Side-chain replacements in a minibinder for a Paracoccaceae cytochrome c

An arginine in the last loop of the target, a cytochrome c from Paracoccaceae, stood out for its double role: it paired with an acidic side chain of the binder while also hydrogen-bonding to the backbone of the binder's tail. All structures and effects on binding described here are computational predictions, not experimental measurements.

Target sequence: MKFAHALVIATTFGISPGLLAAQDYSAAVKARQGQFRIMALNLGVLGGMAKGEIAYDAEMAEMAAENLEMISELHEAPLWLEDSSNMDIEGTRALPSIWDENEDFLAKWAAFGEAAEQLEEIADDGQAGLGAAVGAVGKTCGACHDAHRQPSS

Starting minibinder, 76 residues: DDSEESRERLAEALEERGLEEYADAALNADEDTVWDVFDDILEAMEEAGFSDDDMDLFAALFLSVFFERFPDYFII

Computed backbone of the complex, before any changes:
């Protein structure tokens, strides 16, 4: 009885060779997607404060904005392994243009960094202007998506 | 969780400001249209002479509604 469950566990542990071969690229994809999830969380906190759903707190707003600015300063190259586009790996919307037009990708990342820095500069100065600054950061995300993210339809 | 409240606040904010013609577009913006809709409404508010506080609240409500509908928007 108990040994039959052990055999079932062993069969669920068997991974095809093709799945194992894609695992290193999958890890890199998950890592860059984790970066974006941290960005979304911090933007969500700031957006919540801007609309009055979360009580404005200058220290928390500053920390959320600093996280966005700090992420913009990460070295992105290790997160963007060549051959990890949506042409190569399931579960990503990254277009090959990230590599084929890498200068444009880096310029759009820098634009995010500039908007994040401006948001960080005002985040602890009160609720006023916070929504507009969050919007400015969001537009830089959109500019990158227009060029480098697989469209939904 | 609070997505329905944010949608109601957004629609009410637009209606109170005479911008109800934008409500459908704002509530139904998708990943492809979001920034065009955002810019169009903010431009309309600026041209109509709305305060920075009004535009700030709109930006916060609009983005909240959009990101609730598209929680993976940032994920590439």
């Amino acid at each position: 009885m108990k040994f039959a469950h052990a055999l079932v566990i062993a069969t669920t542990f068997g991974i095809s060779p093709g799945l194992l071969a894609a695992q290193d690229y999958s890890a890199a994809v998950k890592a860059r997607q984790g970066q974006f999830r941290i960005m979304a969380l911090n933007l969500g906190v700031l957006g919540g404060m801007a609309k009055g759903e979360i009580a404005y707190d200058a220290e928390m707003a500053e920390m959320a904005a600093e996280n966005l600015e700090m992420i913009s300063e990460l070295h992105e190259a290790p997160l963007w392994l060549e051959d990890s586009s949506n042409m190569d790996i399931e579960g990503t919307r990254a277009l090959p243009s990230i590599w084929d037009e890498n200068e444009d990708f880096l310029a759009k990342w820098a634009a995010f960094g500039e908007a994040a820095e401006q948001l960080e500069e005002i985040a602890d100065d009160g609720q006023a202007g916070l929504g507009a600054a969050v919007g400015a950061v969001g537009k830089t995300c959109g500019a990158c998506h227009d060029a480098h993210r697989q469209p939904s339809s | 969780d609070d997505s329905e409240e944010s949608r109601e606040r957004l629609a009410e904010a637009l209606e109170e400001r005479g911008l109800e013609e934008y409500a459908d577009a704002a509530l139904n913006a998708d990943e492809d249209t979001v920034w065009d809709v955002f810019d169009d409404i903010l431009e309309a508010m600026e041209e109509a002479g709305f305060s920075d506080d009004d535009m700030d609240l709109f930006a916060a409500l609009f983005l909240s509604v959009f990101f609730e509908r598209f929680p993976d928007y940032f994920i590439i």

That arginine, target Arg149, shared binder Glu31 with target Arg93. The binder's tail, Asp72 to Ile76, lay against a largely nonpolar surface around target Phe36, Ala40 and His145. Binder helix 3 surrounded target Lys139, helices 1 and 4 met target Lys51, and binder Asp56 hydrogen-bonded to the target backbone around Gly131. Each design was built on the template, meaning the best binder so far, and compared with it.

The first design had valine in place of Phe50 and methionine in place of Phe74, and was expected to help. Loop position 50 had no lasting target contact in either form. In the tail, Phe74 had rested against target Ala40, Leu43 and Cys141, whereas the flexible methionine traded Leu43 for Met39. It may have fitted this nonpolar patch well, but neither replacement could take the credit alone. Both entered the template.

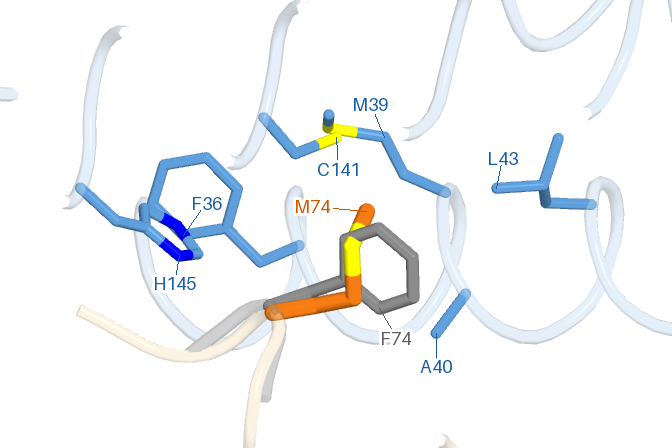
Methionine in place of binder Phe74 near target Met39, Ala40 and Cys141, with the old side chain gray, the new one orange and target residues blue. Dashes in these pictures mark polar contacts in a single prediction; the text counts only contacts that most of the models share.

Valine in place of Phe38, phenylalanine in place of Leu57 and serine in place of Leu61 were predicted to be very harmful together. Phe38 in helix 3 had covered target Gly135 and Lys139, and the leucines of helix 4 had leaned on target Lys51. No reliable complex emerged, so lost packing along the lysines' hydrocarbon stems was only a possible cause.

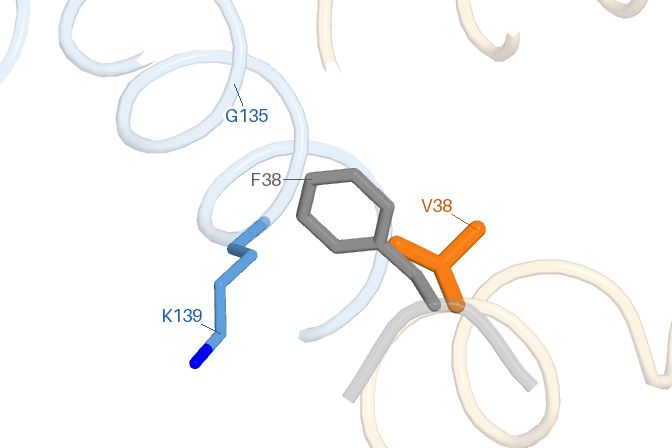
Valine in place of binder Phe38, beside target Gly135 and Lys139.

With asparagine in place of Glu31 and glutamine in place of Ile75, the next design was expected to hurt binding badly. Glu31 had supplied its loop's charge to the target arginines, and Ile75 had nestled against target Gln33, Phe36 and Arg37. The binder could not be placed with confidence, perhaps because it gave up a charge and a hydrophobic contact at once.

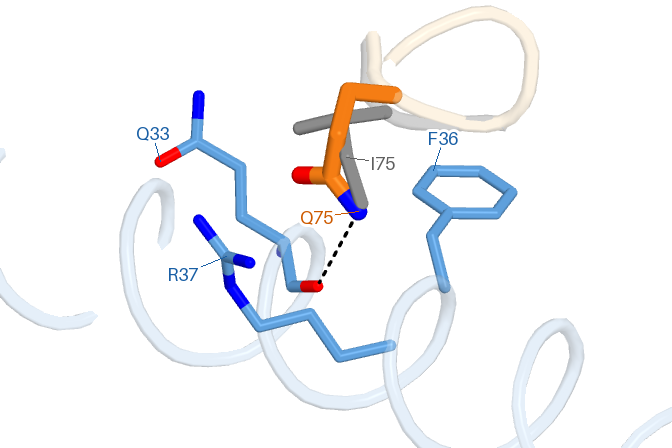
Glutamine in place of binder Ile75, with target Gln33, Phe36 and Arg37.

Phenylalanine in place of Leu57 and methionine in place of Leu63, both in helix 4, were predicted to do great harm. Phe57 still met target Lys51. Met63, however, left target Val134 and only grazed Gly138, and binder Ala59 lost target Gly131. The helix may have sat less snugly as a result.

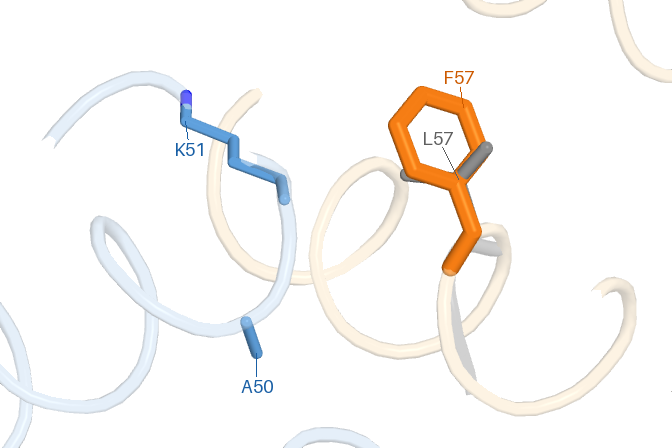
Phenylalanine in place of binder Leu57, near target Ala50 and Lys51.

A design with aspartate in place of Glu31 and tyrosine in place of Phe38 was expected to hurt severely. Both positions kept their partners, so their own contacts did not explain it. Elsewhere, binder Asp32 gained target Pro151 and Ser152, while binder Ser6 and Arg9 lost their hydrogen bonds to target Lys51. Possibly the shorter acid drew the binder toward the arginines at the other side's expense.

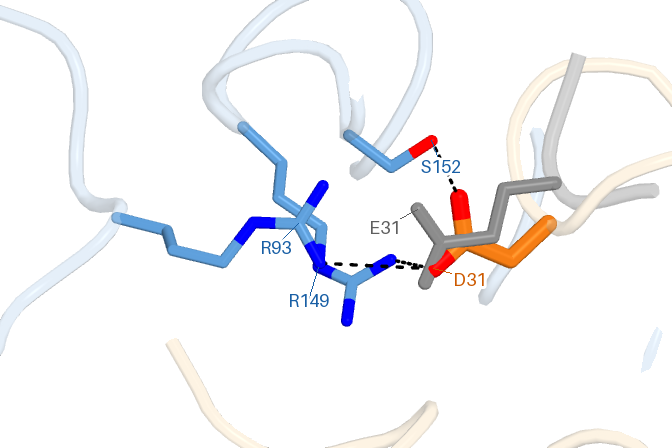
Aspartate in place of binder Glu31, with target Arg93, Arg149 and Ser152.

Tyrosine in place of Phe38 returned alongside serine in place of Asp1, and this pair was predicted to be helpful. Position 1 made no steady contact before or after, and Tyr38 kept target Lys139 but not Gly135, leaving the gain unexplained. The result did point to Asp31 as the likelier problem in the previous design. Ser1 and Tyr38 were carried forward.

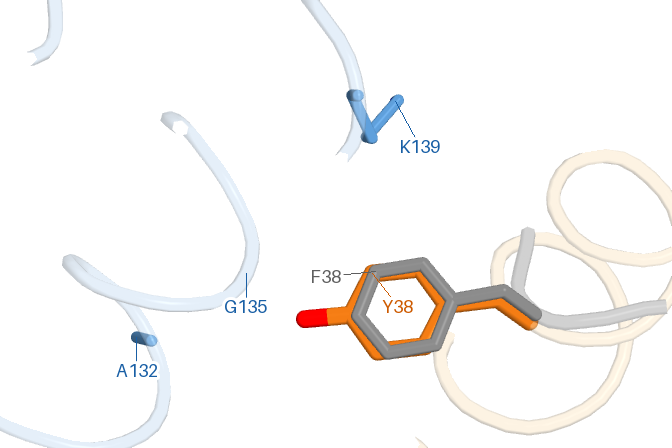
Tyrosine in place of binder Phe38, near target Ala132, Gly135 and Lys139.

In the tail, phenylalanine in place of Met74 and histidine in place of Ile76 were expected to hurt greatly. Phe74 resumed its original contacts. His76 kept backbone hydrogen bonds to the target loop at Thr92, but lost the isoleucine's packing against target Ala94 and His145. A polar ring probably suited this hydrophobic pocket poorly.

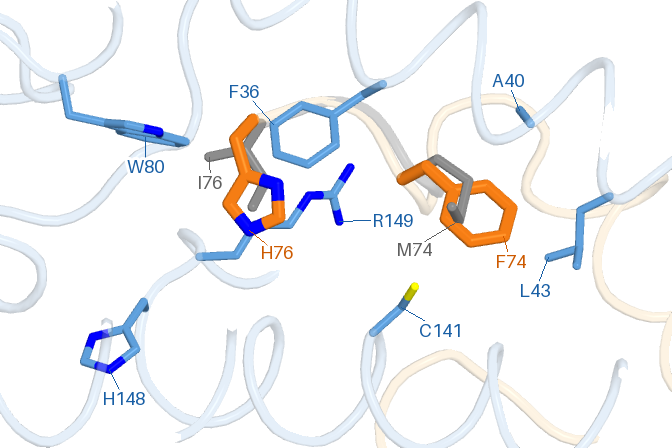
Histidine in place of binder Ile76 and phenylalanine in place of Met74, among target Phe36, Leu43, Trp80 and Arg149.

Glutamate in place of Asp2, threonine in place of Ser6 and asparagine in place of Phe70 were together expected to help. In helix 1, Glu2 remained beside the like-charged target Glu53, and Thr6 preserved the hydrogen bond to target Lys51. Loop position 70 had no steady partner either way. The contacts offered no clear reason for the gain, and all three replacements joined the template.

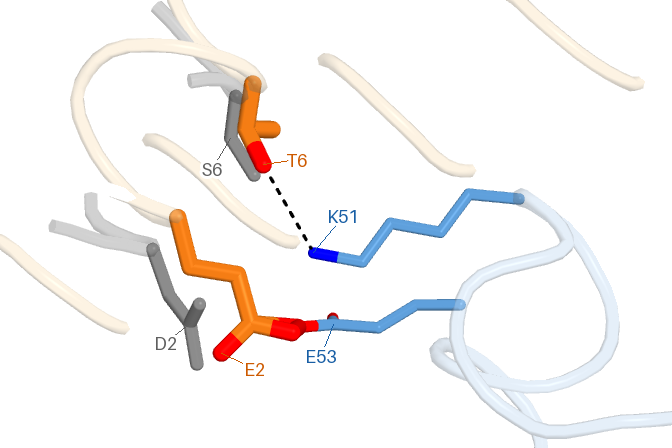
Glutamate in place of binder Asp2 and threonine in place of Ser6, beside target Lys51 and Glu53.

The next design combined valine in place of Arg9, isoleucine in place of Leu57 and phenylalanine in place of Leu63, and the predicted harm was large. Valine could not reproduce the arginine's hydrogen bond to the backbone of target Lys51, and Ile57 lost touch with that lysine too. Phe63 lay on target Gly135 instead of Val134. Any of these changes could have contributed.

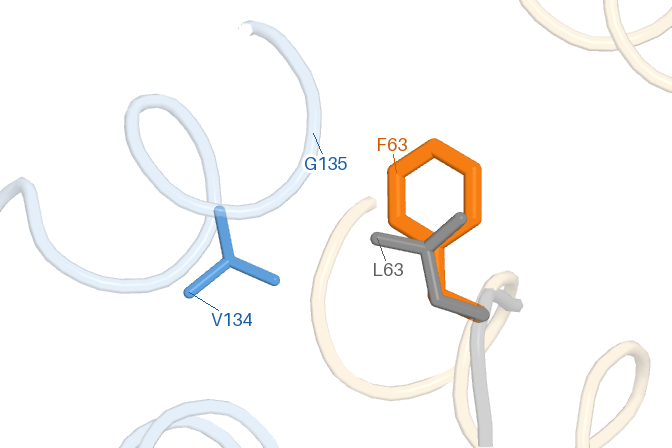
Phenylalanine in place of binder Leu63, with target Val134 and Gly135.

Threonine in place of Asp39 and valine in place of Asp56 were predicted to be highly harmful. Thr39 touched target Lys139 but could not form the former salt bridge. Asp56 had hydrogen-bonded to the backbone of target Leu130, Gly131 and Ala132, at the start of a helix, where exposed amides typically welcome a carboxylate. Valine instead lay against target Tyr56, Gln127 and Leu130, and the binder shifted, suggesting that one or both acids had held it in register.

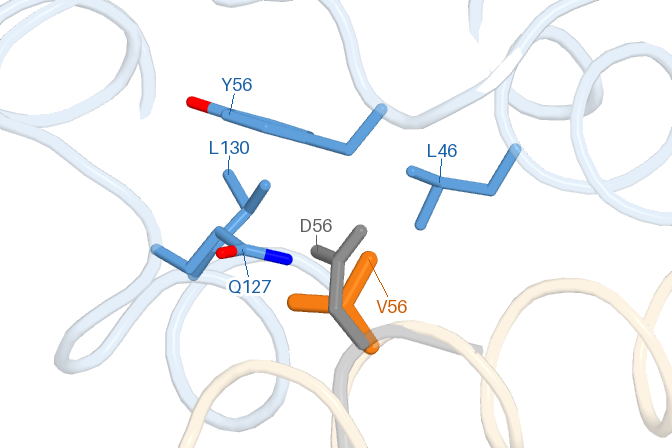
Valine in place of binder Asp56 near target Tyr56, Gln127 and Leu130, with the old binder laid onto the new pose.

Arginine in place of Glu2, glutamine in place of Glu31 and glycine in place of Asp53 were expected to hurt. Arg2 turned a like-charge encounter with target Glu53 into a salt bridge, but Gln31 had only a hydrogen bond to target Arg149 where glutamate had bridged to Arg93 and Arg149. Gly53 dropped a faint contact with target Ala128 and may have loosened helix 4. The losses apparently outweighed the new charge pair.

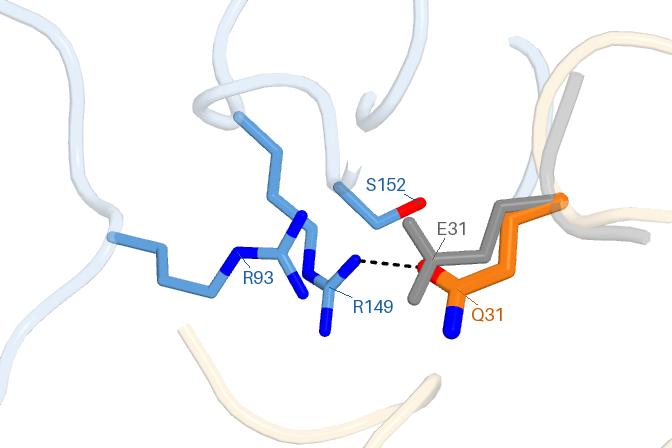
Glutamine in place of binder Glu31, near target Arg93, Arg149 and Ser152.

For glutamate in place of Asp72 with phenylalanine in place of Tyr73, the prediction was one of severe harm. Both tail residues kept their backbone hydrogen bonds, Phe73 still lay on target His145, and Glu72 added a salt bridge to target Arg37. Binder Ile76 lost its backbone bond to target Ala94, which hinted at a disturbed tail but hardly explained so large an effect.

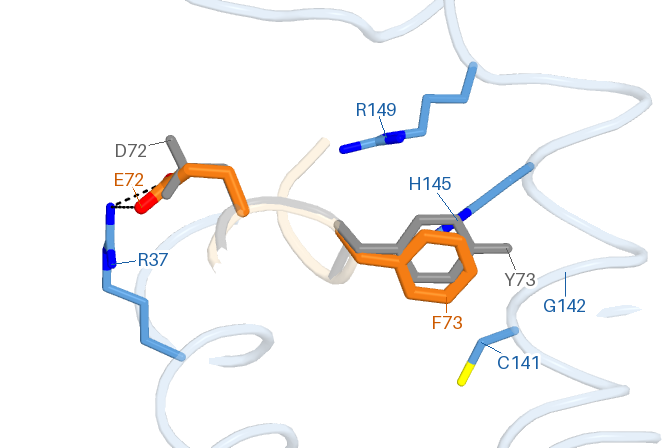
Phenylalanine in place of binder Tyr73 and glutamate in place of Asp72, with target Arg37, His145 and Arg149.

Methionine in place of Glu31 and threonine in place of Tyr38 were expected to hurt a great deal. The model gave no dependable arrangement to inspect. Presumably the uncharged methionine could not satisfy target Arg93 and Arg149, while threonine offered target Lys139 much less surface than a ring had.

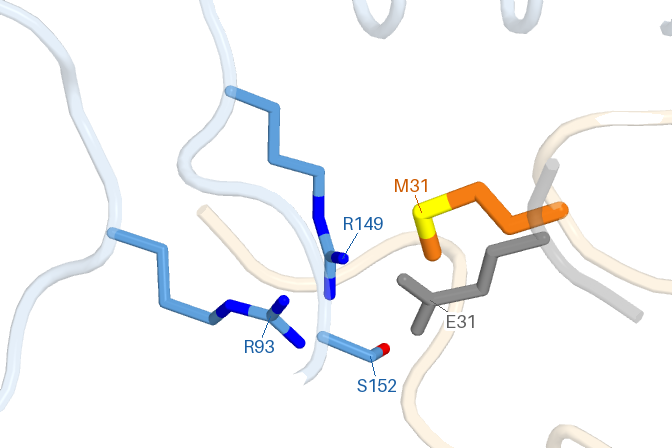
Methionine in place of binder Glu31, beside target Arg93, Arg149 and Ser152.

A design carrying glutamate in place of Ala60 and alanine in place of Tyr73 was predicted to be very harmful. Ala60 in helix 4 had fitted against target Ala50 and Lys51, and Tyr73 had covered target His145. Crowding at the first site and a gap at the second were plausible, although the binder's position was too uncertain to show either.

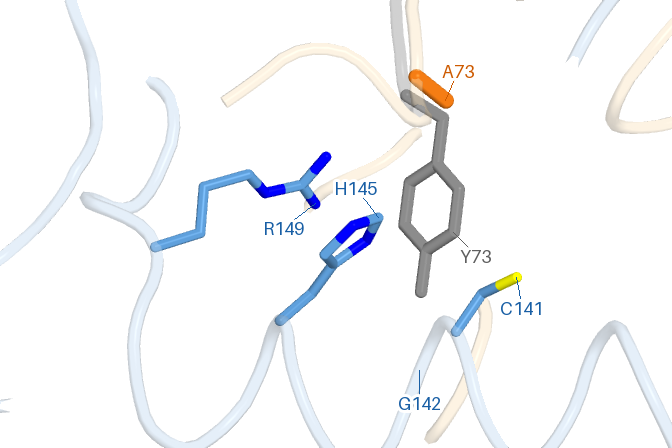
Alanine in place of binder Tyr73, near target Cys141, Gly142 and His145.

Phenylalanine in place of Arg9, paired with asparagine in place of Ala60, was expected to hurt sharply. Phe9 lost the hydrogen bond to the target Lys51 backbone, and Asn60 merely brushed target Ala50 and Gly131. Along helix 4, Asp56, Leu63 and Phe67 lost their packing against target Gly129, Val134 and Leu43, respectively. That pattern suggested that the larger residue at position 60 propped the helix away.

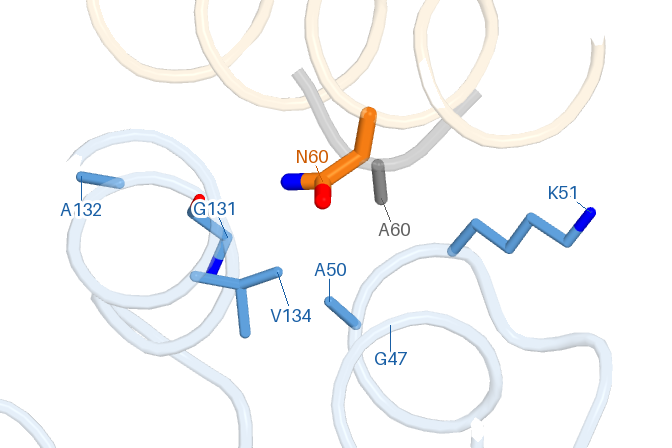
Asparagine in place of binder Ala60, among target Ala50, Lys51, Gly131 and Val134.

Tyrosine in place of both Arg9 and Met74 was predicted to be harmful. Tyr9 found no steady partner, giving up the arginine's bond to target Lys51. Tyr74 met target Ala40, Leu43 and Cys141, as phenylalanine had, without reaching Met39. Binder Leu57 and Phe67 also lost their target contacts, so the cost may have been spread across the interface.

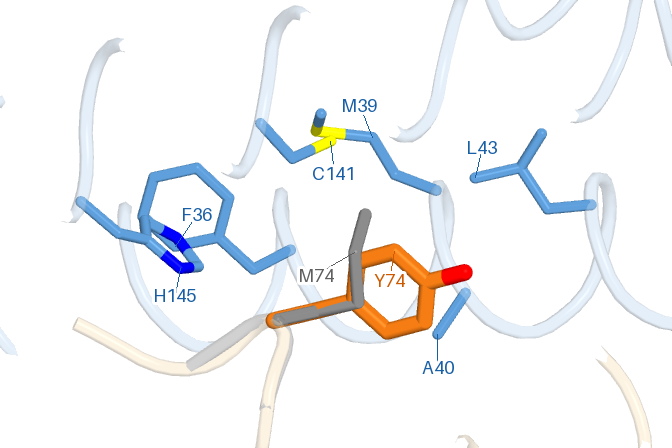
Tyrosine in place of binder Met74, with target Ala40, Leu43 and Cys141.

Aspartate in place of Trp35 and tyrosine in place of Ser64 were expected to hurt badly. The broad tryptophan ring in helix 3 had lain across target Gly138, Lys139 and Gly142, where glycines left the surface open, and Ser64 in helix 4 had hydrogen-bonded to target Lys51. No trustworthy complex resulted. Uncovering the flat patch or crowding the lysine could each have been responsible.

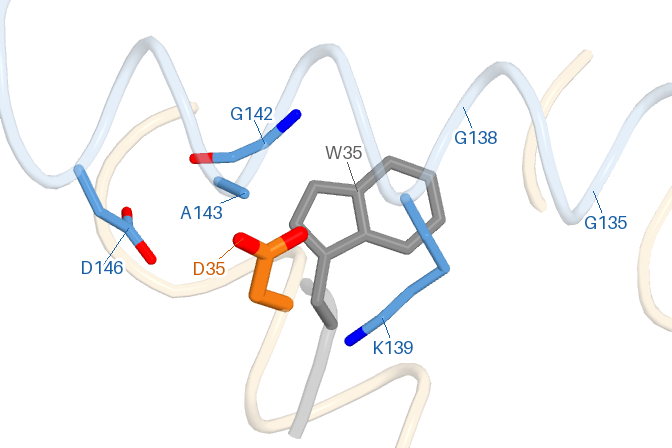
Aspartate in place of binder Trp35, near target Gly138, Lys139 and Gly142.

Leucine in place of Asp72, isoleucine in place of Met74 and valine in place of Ile76 made a tail that was predicted to be harmful. Leu72 kept the backbone bond to target Arg149. Ile74 retained only target Ala40, and Val76 gained target Trp80 but lost His145 and the backbone bond to Ala94. Binder Thr6 and Phe67 also lost contacts. The shorter, branched residues at positions 74 and 76 may have filled their sites less fully.

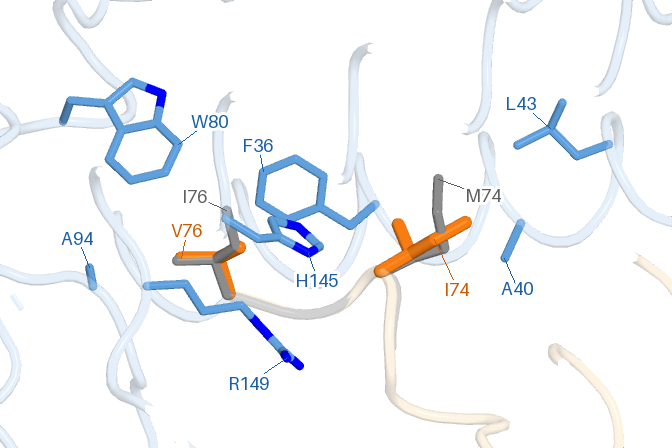
Valine in place of binder Ile76 and isoleucine in place of Met74, among target Phe36, Ala40, Trp80 and His145.

Alanine in place of Asp53 with phenylalanine in place of Met74 was predicted to be harmless, leaving binding about unchanged. Ala53 gave up a marginal contact with target Ala128. Phe74 exchanged target Met39 for Leu43, which binder Phe67 no longer touched. Phenylalanine thus seemed acceptable here, casting further suspicion on histidine in the earlier design that paired them. The template stayed as it was.

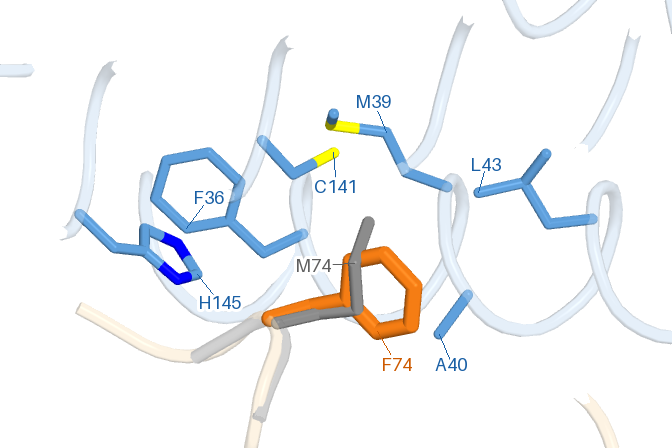
Phenylalanine in place of binder Met74, beside target Met39, Ala40, Leu43 and Cys141.

The best design overall carried Ser1, Glu2, Thr6, Tyr38, Val50, Asn70 and Met74. It had a confidently modeled interface and was predicted to bind far better than the starting minibinder.

Final sequence: SESEETRERLAEALEERGLEEYADAALNADEDTVWDVYDDILEAMEEAGVSDDDMDLFAALFLSVFFERNPDYMII

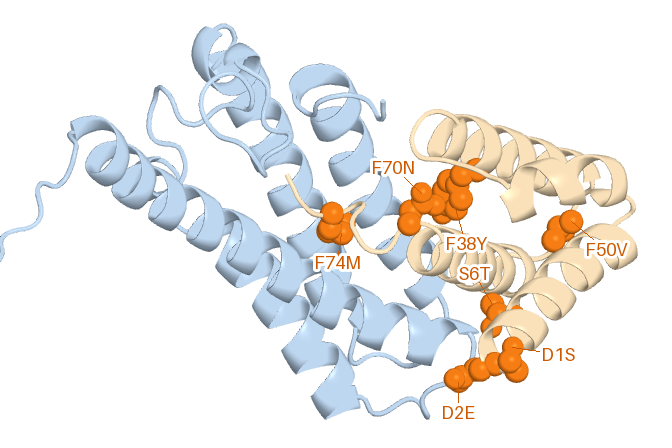
The whole final complex, with the target pale blue, the binder pale orange and side chains that differ from the start as orange spheres.

Because replacements always came in groups, the preferences of single positions remained inferences. The predictions favored acids at three binder positions: Glu31, at its full length, for target Arg93 and Arg149; Asp39 for target Lys139; and Asp56 for the target backbone from Leu130 to Ala132. They favored broad rings, Trp35 and tyrosine or phenylalanine at position 38, along the glycine-rich target helix bearing Lys139. Around target Lys51, they favored hydrogen bonds from binder Arg9 and small hydroxyl residues at positions 6 and 64, with packing from Leu57, Leu61 and a small Ala60, while binder Leu63 met target Val134.

In the tail, the predictions favored a backbone bonded to target Arg149 and the Thr92 to Ala94 loop, carrying binder Tyr73, methionine or phenylalanine at position 74, and isoleucines at 75 and 76. They went against designs that shortened or neutralized Glu31, removed Arg9 or the acids at 39 and 56, stripped away the rings at 35, 38 or 73, enlarged positions 60 or 64, replaced Leu63, or put polar side chains on the last two residues.